Reshaping a minibinder for a Methanocella enzyme

The binder covers a patch of a putative gamma-glutamylcyclotransferase from Methanocella that runs from a short helix, through a loop rich in arginine and proline, to the start of a strand. It is a 79-residue minibinder that meets this surface mainly with its own strands. All structures and binding effects here come from calculation, and none from experiment.

Target: MFNTIFVYGTLRDPDVLSRLLRRVPPMKPARVEGYRKYFDHDAGYPMAIKEKGSVIEGALMTGIGSRDLSTLDDYEGVRKGLYKRITVQVLPAGSKTPVEAFMYVKGSSGDL

Starting binder: PPIEARLEREGLVIYVDVRLPSGRLLRAAIYMGKIFIFEIDKEGEPLELAAKAPISEEASDEEIVREVLRLAREWLARQ

Co-folded model of the target and the binder:
Amino acid sequence: MFNTIFVYGTLRDPDVLSRLLRRVPPMKPARVEGYRKYFDHDAGYPMAIKEKGSVIEGALMTGIGSRDLSTLDDYEGVRKGLYKRITVQVLPAGSKTPVEAFMYVKGSSGDL
Amino acid sequence: PPIEARLEREGLVIYVDVRLPSGRLLRAAIYMGKIFIFEIDKEGEPLELAAKAPISEEASDEEIVREVLRLAREWLARQ
């Protein structure tokens, strides 16, 4: 099974992807509505939070198998609660039809 | 046998697949002004990073293939 992930932060960087996955997966420009990107000073990384009316510009990354997904989860600190992986509707550039994809957003440990 | 190369575009990423005279395979990915070349097995799994280099985002398909082949030949010379 192959997964699709909306990326908007460091996972857009080909140096990061090549190091983590030993390849650069296919990517298409895309946006997600209802979320805002911000820099989380405690984590030192960009985060996404739900916010009506906001949009994040990014890319849909495809061809991600279960092993690669586990690698990305580890990189995003999902087990430590730094990010959480959710399912969202994403609009590919030039399309009126959303697609379902995973997305890493602010995790529970960032809530005090 | 001659080195063969095939370029393919997948959204934002350009791929160049290279078959070497020995039958070994390389896959280059070009994205955001950088080239990454990996040796791959026959199933397409990465074996090692062969090269990493900058490239103009304005480079033509022909210039991309030429640069990938140049990097591949340099890597072979180090083997």
């Amino acid at each position: 099974m192959f997964n699709t992930i909306f990326v908007y932060g460091t996972l857009r960087d080909p140096d990061v992807l090549s190091r983590l996955l030993r390849r650069v997966p296919p990517m298409k420009p895309a946006r997600v509505e209802g979320y805002r990107k911000y820099f989380d000073h405690d984590a030192g990384y960009p985060m996404a939070i739900k916010e009506k009316g906001s949009v994040i510009e990014g890319a849909l990354m495809t061809g991600i198998g279960s092993r690669d997904l586990s690698t990305l989860d580890d990189y995003e600190g999902v087990r430590k609660g730094l990010y959480k992986r959710i399912t969202v509707q994403v609009l590919p550039a030039g399309s009126k039809t959303p697609v379902e994809a995973f997305m890493y957003v602010k995790g529970s440990s960032g809530d005090l | 046998p001659p080195i063969e190369a095939r370029l393919e575009r997948e959204g934002l990423v350009i791929y160049v697949d290279v078959r070497l005279p020995s039958g070994r395979l390389l896959r280059a990915a070009i994205y955001m002004g950088k080239i990454f070349i990996f040796e791959i097995d026959k199933e397409g799994e990465p074996l090692e990073l062969a090269a990493k280099a900058p490239i103009s985002e304005e480079a033509s398909d022909e210039e991309i293939v030429r640069e990938v082949l140049r990097l591949a030949r340099e890597w072979l010379a180090r083997q």

Each trial alters the parent sequence, meaning the best design so far. Changes are always in the binder.

What does Y15K, in the second strand, do? Result: computed binding goes down sharply. Y15 hydrogen-bonds to the backbone of target V24, whereas the lysine variant cannot be placed on the target with confidence. A flexible, charged chain may be a poor substitute for a ring that holds its hydroxyl in position.

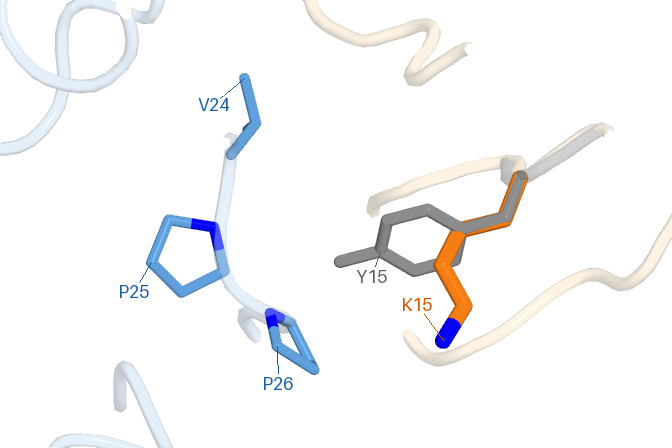
Y15K is laid onto the parent's pose near target V24, P25 and P26, with the old side chain gray, the new one orange and the target's residues blue. Only one of the repeated predictions is pictured each time, with dashes for its possible hydrogen bonds; the text follows the consensus of the predictions, so the two can differ.

How does A29E, in the third strand, fare? Result: it is predicted to be strongly deleterious. A29 rests against target V24, and with glutamate there is no reliable model of the complex. The likely difficulty is pressing a larger, charged group against a nonpolar side chain.

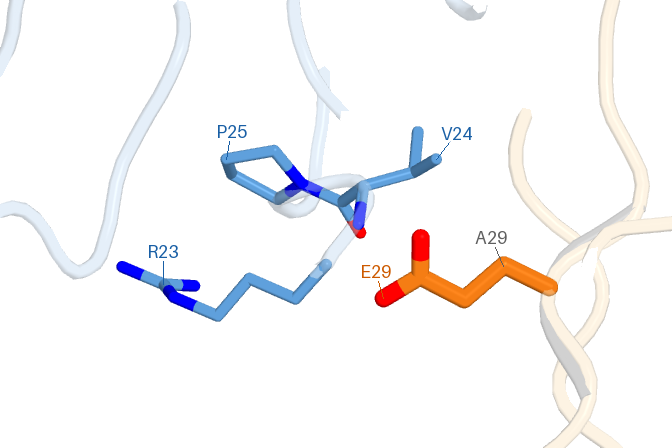
A29E is overlaid on the parent's pose beside target R23, V24 and P25.

What happens with F38L, in the fourth strand? Result: the variant falls far behind in the prediction. F38 lies against target S18, R22 and R23, while the leucine variant's placement is uncertain. Leucine is also hydrophobic, so the ring's broad, flat face may be what matters.

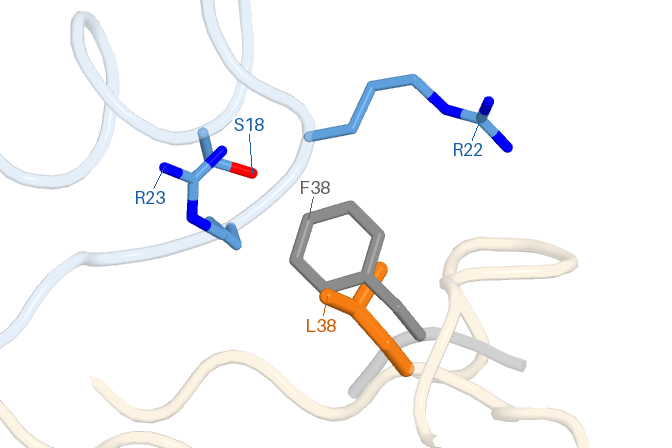
F38L is shown with target S18, R22 and R23.

And F36H, on the same strand? Result: it is predicted to be neutral. Histidine keeps phenylalanine's contacts with target P14, D15 and S18 and adds a hydrogen bond to D15. A new hydrogen bond need not bring a gain, since both partners must give up water to form it.

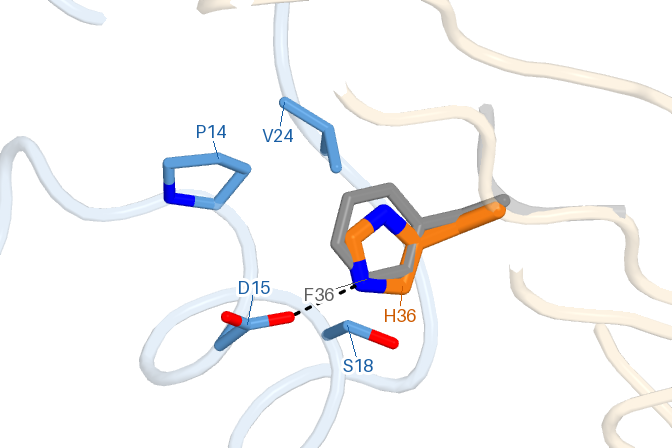
F36H is shown with target P14, D15, S18 and V24.

Can tryptophan stand in for tyrosine, as Y15W? Result: it underperforms badly in silico. Where Y15 bonds to the backbone of target V24, the variant yields no dependable binding arrangement. Being aromatic appears insufficient here, perhaps because tryptophan is wider and carries its hydrogen-bond donor in a different place.

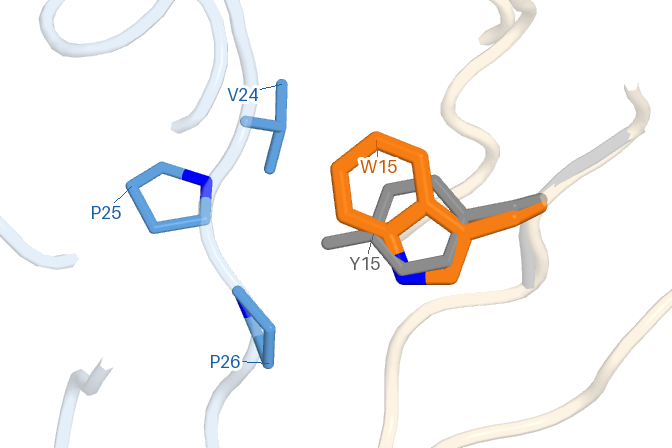
Y15W is superimposed on the parent's pose near target V24, P25 and P26.

What about Y15R? Result: it is expected to hurt greatly. Arginine could in principle replace tyrosine's hydrogen bond to the target V24 backbone, yet the model again finds no convincing placement. Together, the changes here suggest a need for tyrosine's particular shape and hydroxyl position.

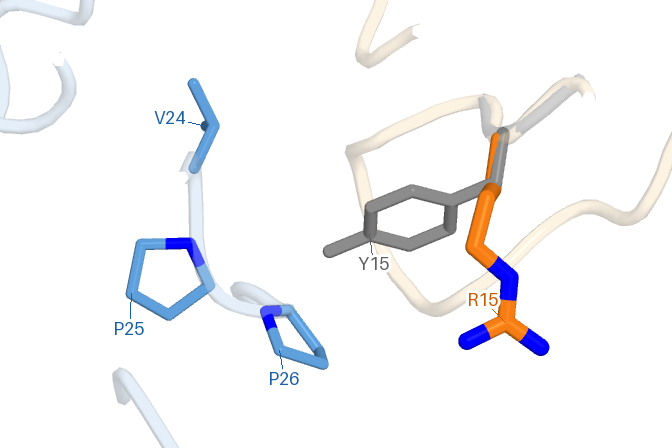
Y15R is laid onto the parent's pose near target V24, P25 and P26.

What comes of pairing L12M, in a loop, with F38Y? Result: the prediction is about level with the parent sequence. Like leucine, M12 makes a backbone-to-backbone hydrogen bond with target M27 and touches M27, K28 and P29. Y38 keeps the contact with target R22, loses R23, and hydrogen-bonds to the side chain and backbone of S18. Binder Y31 also gains a hydrogen bond to the target R12 backbone, but together these bring no net advantage.

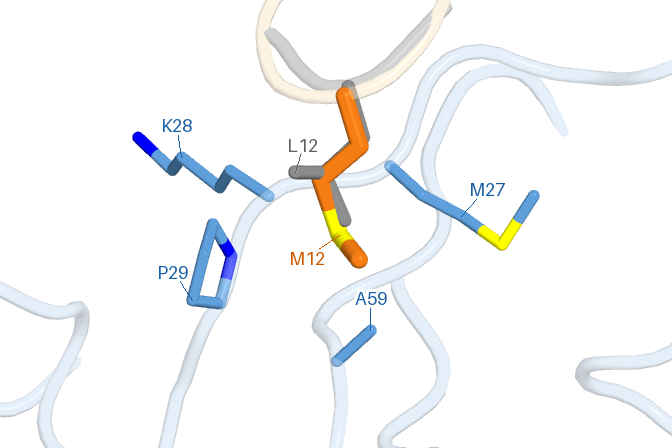
L12M, one change of the pair, is shown with target M27, K28, P29 and A59.

How does F38W compare? Result: computed binding goes up, and F38W joins the parent sequence. Tryptophan covers target S18, R22 and R23 as phenylalanine does. Binder Y31 gains a hydrogen bond to the target R12 backbone, and the backbone of binder P46 gains one to target R22. The larger ring plausibly offers more surface to the long arginine side chains.

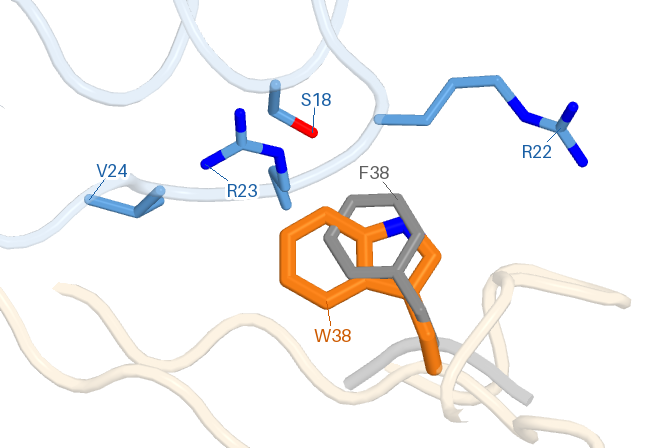
F38W is shown with target S18, R22, R23 and V24.

What does L12M do by itself? Result: it is neutral in the prediction. Methionine preserves the backbone bond to target M27 and the packing against M27, K28 and P29, so the two similarly sized side chains seem interchangeable.

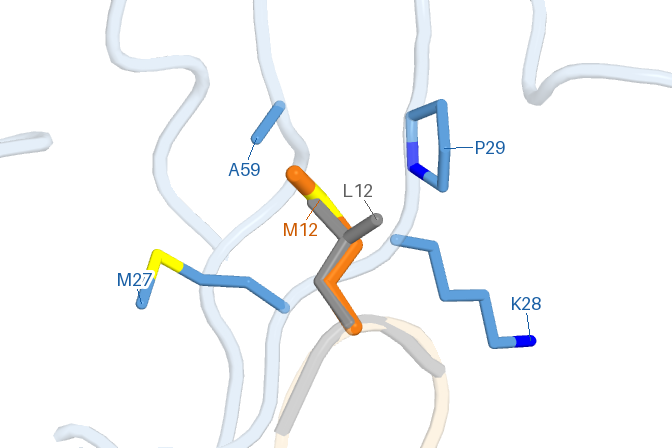
L12M is shown with target M27, K28, P29 and A59.

What if A29W is combined with W38L? Result: the pair comes out far behind in the prediction. In the parent sequence, A29 touches target V24 and W38 covers target S18, R22 and R23, but the variant has no trustworthy docked position. Tryptophan may crowd V24, though leucine at 38 is already damaging alone, so the effect of A29W cannot be separated.

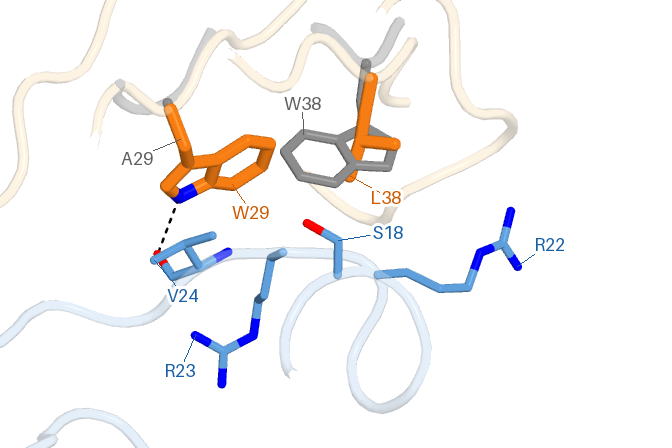
W38L and A29W are shown with target S18, R22, R23 and V24.

Where does F36I lead? Result: it outperforms the parent sequence in silico and is carried forward. Isoleucine stays against target P14 and S18 but leaves D15. Binder K34 adds a salt bridge to target D13 and contact with P14, and binder W38 trades packing on target S18 for a hydrogen bond to it. Binder Y31 loses its bond to target R12 and its contact with V24. Isoleucine suits strands, and its smaller size may let its neighbours settle more favorably.

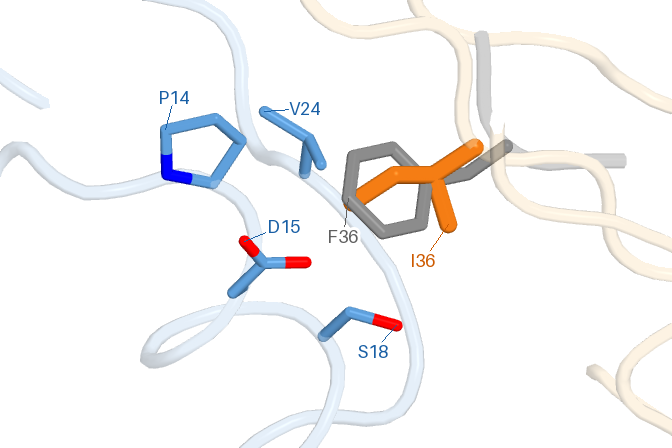
F36I is shown with target P14, D15, S18 and V24.

Does L47Q, in the fifth strand, matter? Result: it is predicted to be deleterious. Both side chains only graze target R22, and binder Y31 regains contact with target V24. The contacts do not explain the decline.

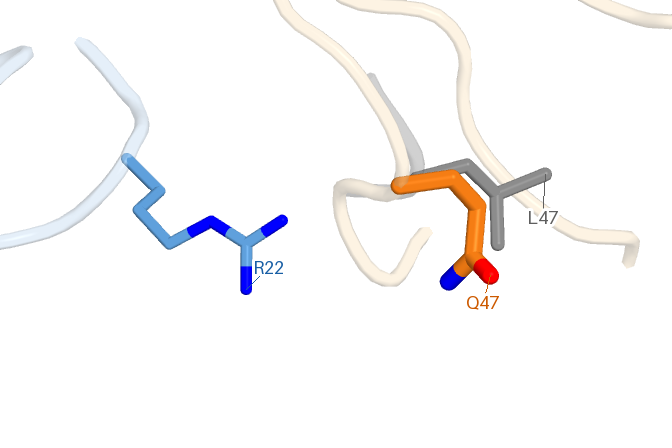
L47Q is shown with target R22.

How do V13H, in the second strand, and P46I, in a loop, fare together? Result: computed binding drops steeply. V13 sits against target V24 and M27, while P46 touches target R22 and hydrogen-bonds to it through the backbone. The variant's position on the target is unresolved. A polar ring on a nonpolar patch or the loss of proline's rigidity could be responsible.

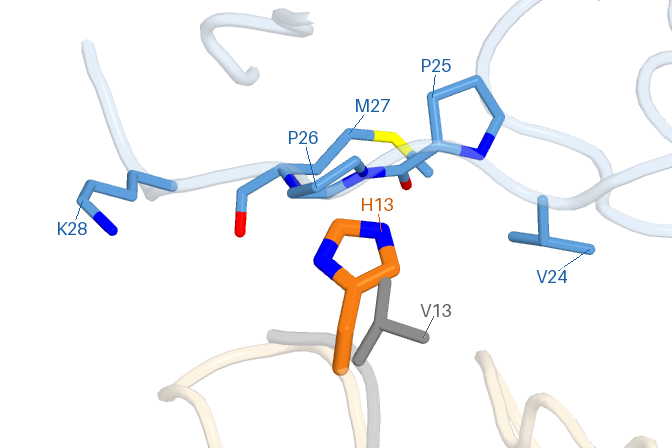
V13H, one change of the pair, is overlaid on the parent's pose along target V24 to K28.

What is the effect of K34T, in the fourth strand? Result: it is expected to hurt. K34 forms salt bridges with target D13 and D15 and lies against P14 and D15, whereas threonine merely brushes P14. Binder Y31 recovers its contacts with target R12 and V24, which apparently cannot make up for the lost charge pairing.

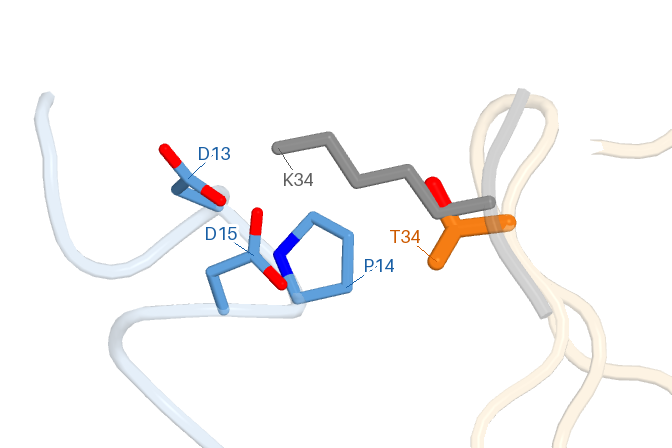
K34T is shown with target D13, P14 and D15.

What happens with W38E? Result: it underperforms by a wide margin in silico. Glutamate forms a salt bridge with target R22, but tryptophan's packing on R22 and hydrogen bond to S18 disappear. Binder Y15 also loses a hydrogen bond that it makes to the target P25 backbone in this parent sequence, while binder Y31 gains contact with target V24. An opposite charge seems worth less here than an aromatic face.

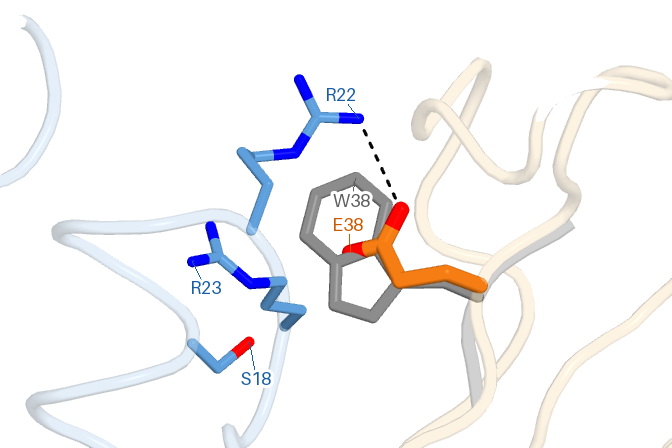
W38E is shown with target S18, R22 and R23.

And K34I? Result: it is predicted to be strongly deleterious. Isoleucine keeps lysine's packing on target P14 but cannot pair with D13 or D15. As with threonine, the missing positive charge is the likely cause, and a wholly nonpolar group beside those aspartates may add to the cost.

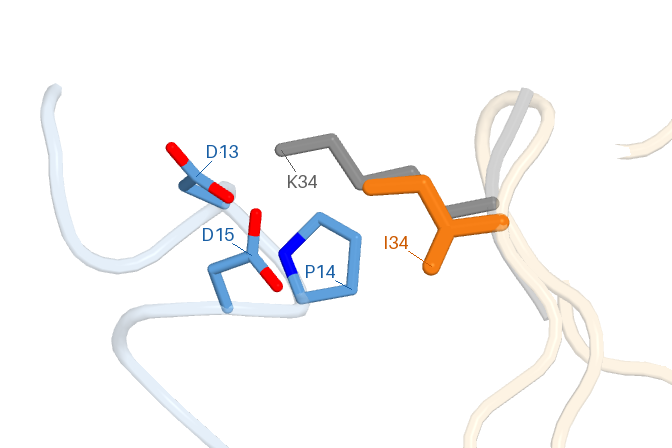
K34I is shown with target D13, P14 and D15.

How does L12V do? Result: it comes out behind in the prediction. Valine keeps the backbone bond to target M27 and the packing on M27 and P29 but no longer reaches K28, while binder V13 gains contact with target P26. Valine's branching close to the backbone may suit this loop poorly.

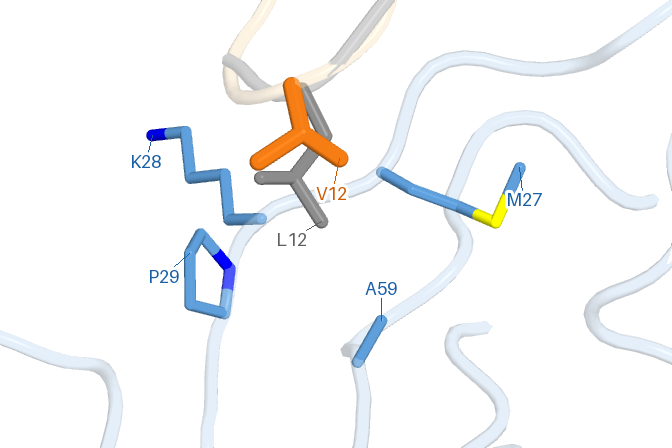
L12V is shown with target M27, K28, P29 and A59.

What follows from E8S, in the first strand, together with L12E? Result: the pair is predicted to be beneficial and is kept. Neither residue at position 8 holds a lasting contact with the target. E12 retains the backbone bond to target M27 and the contact with P29, but gives up packing on M27 and K28. Binder V13 gains contact with target P26, and binder Y31 with target V24. These shifts also appear in variants that fall behind, so the contacts leave the gain unexplained, and neither change can be credited alone.

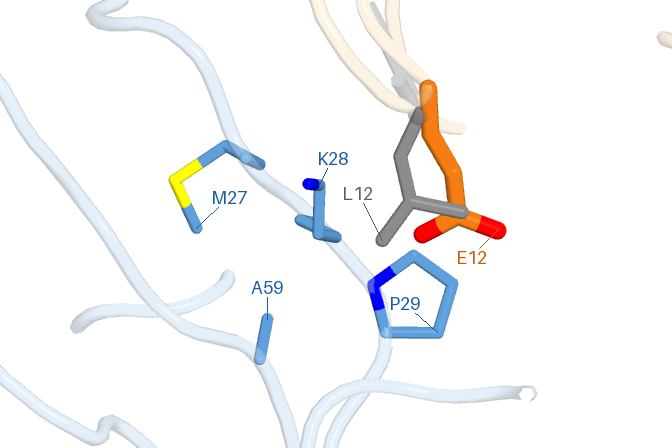
L12E, one change of the pair, is shown with target M27, K28, P29 and A59.

The best design overall carries E8S, L12E, F36I and F38W. It comes out far ahead of the starting binder in the prediction, with a confidently modelled interface.

Final binder: PPIEARLSREGEVIYVDVRLPSGRLLRAAIYMGKIIIWEIDKEGEPLELAAKAPISEEASDEEIVREVLRLAREWLARQ

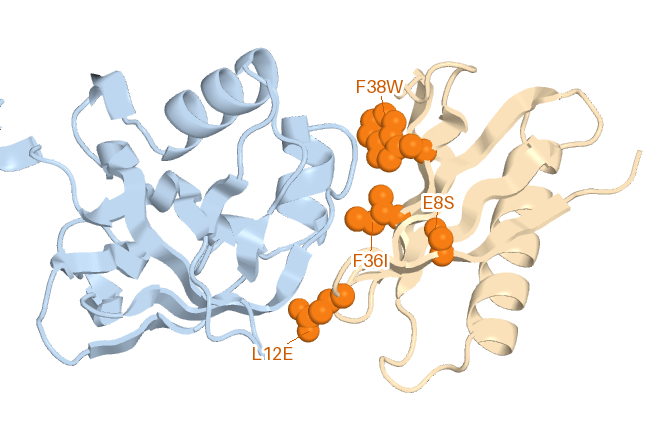
The final complex is shown with the target pale blue, the binder pale orange and the changed side chains as orange spheres.

Against this target, the predictions favor tyrosine at binder position 15, bonding to the target V24 backbone, and an aromatic ring at 38, preferably tryptophan, against target S18 and R22. They favor lysine at 34 facing target D13 and D15, with isoleucine at 36 on target P14 and S18. Position 12 bonds to target M27 through its backbone and accepts leucine, methionine or, alongside E8S, glutamate. Binder V13, A29 and Y31 supply largely nonpolar cover for target V24, although V13 is changed only in a pair and Y31 is untested.

The predictions disfavor lysine, arginine or tryptophan at 15, glutamate at 29, leucine or glutamate at 38, threonine or isoleucine at 34, valine at 12 and glutamine at 47. They also warn against trading a well-fitted side chain for a salt bridge simply because the target offers a charge nearby.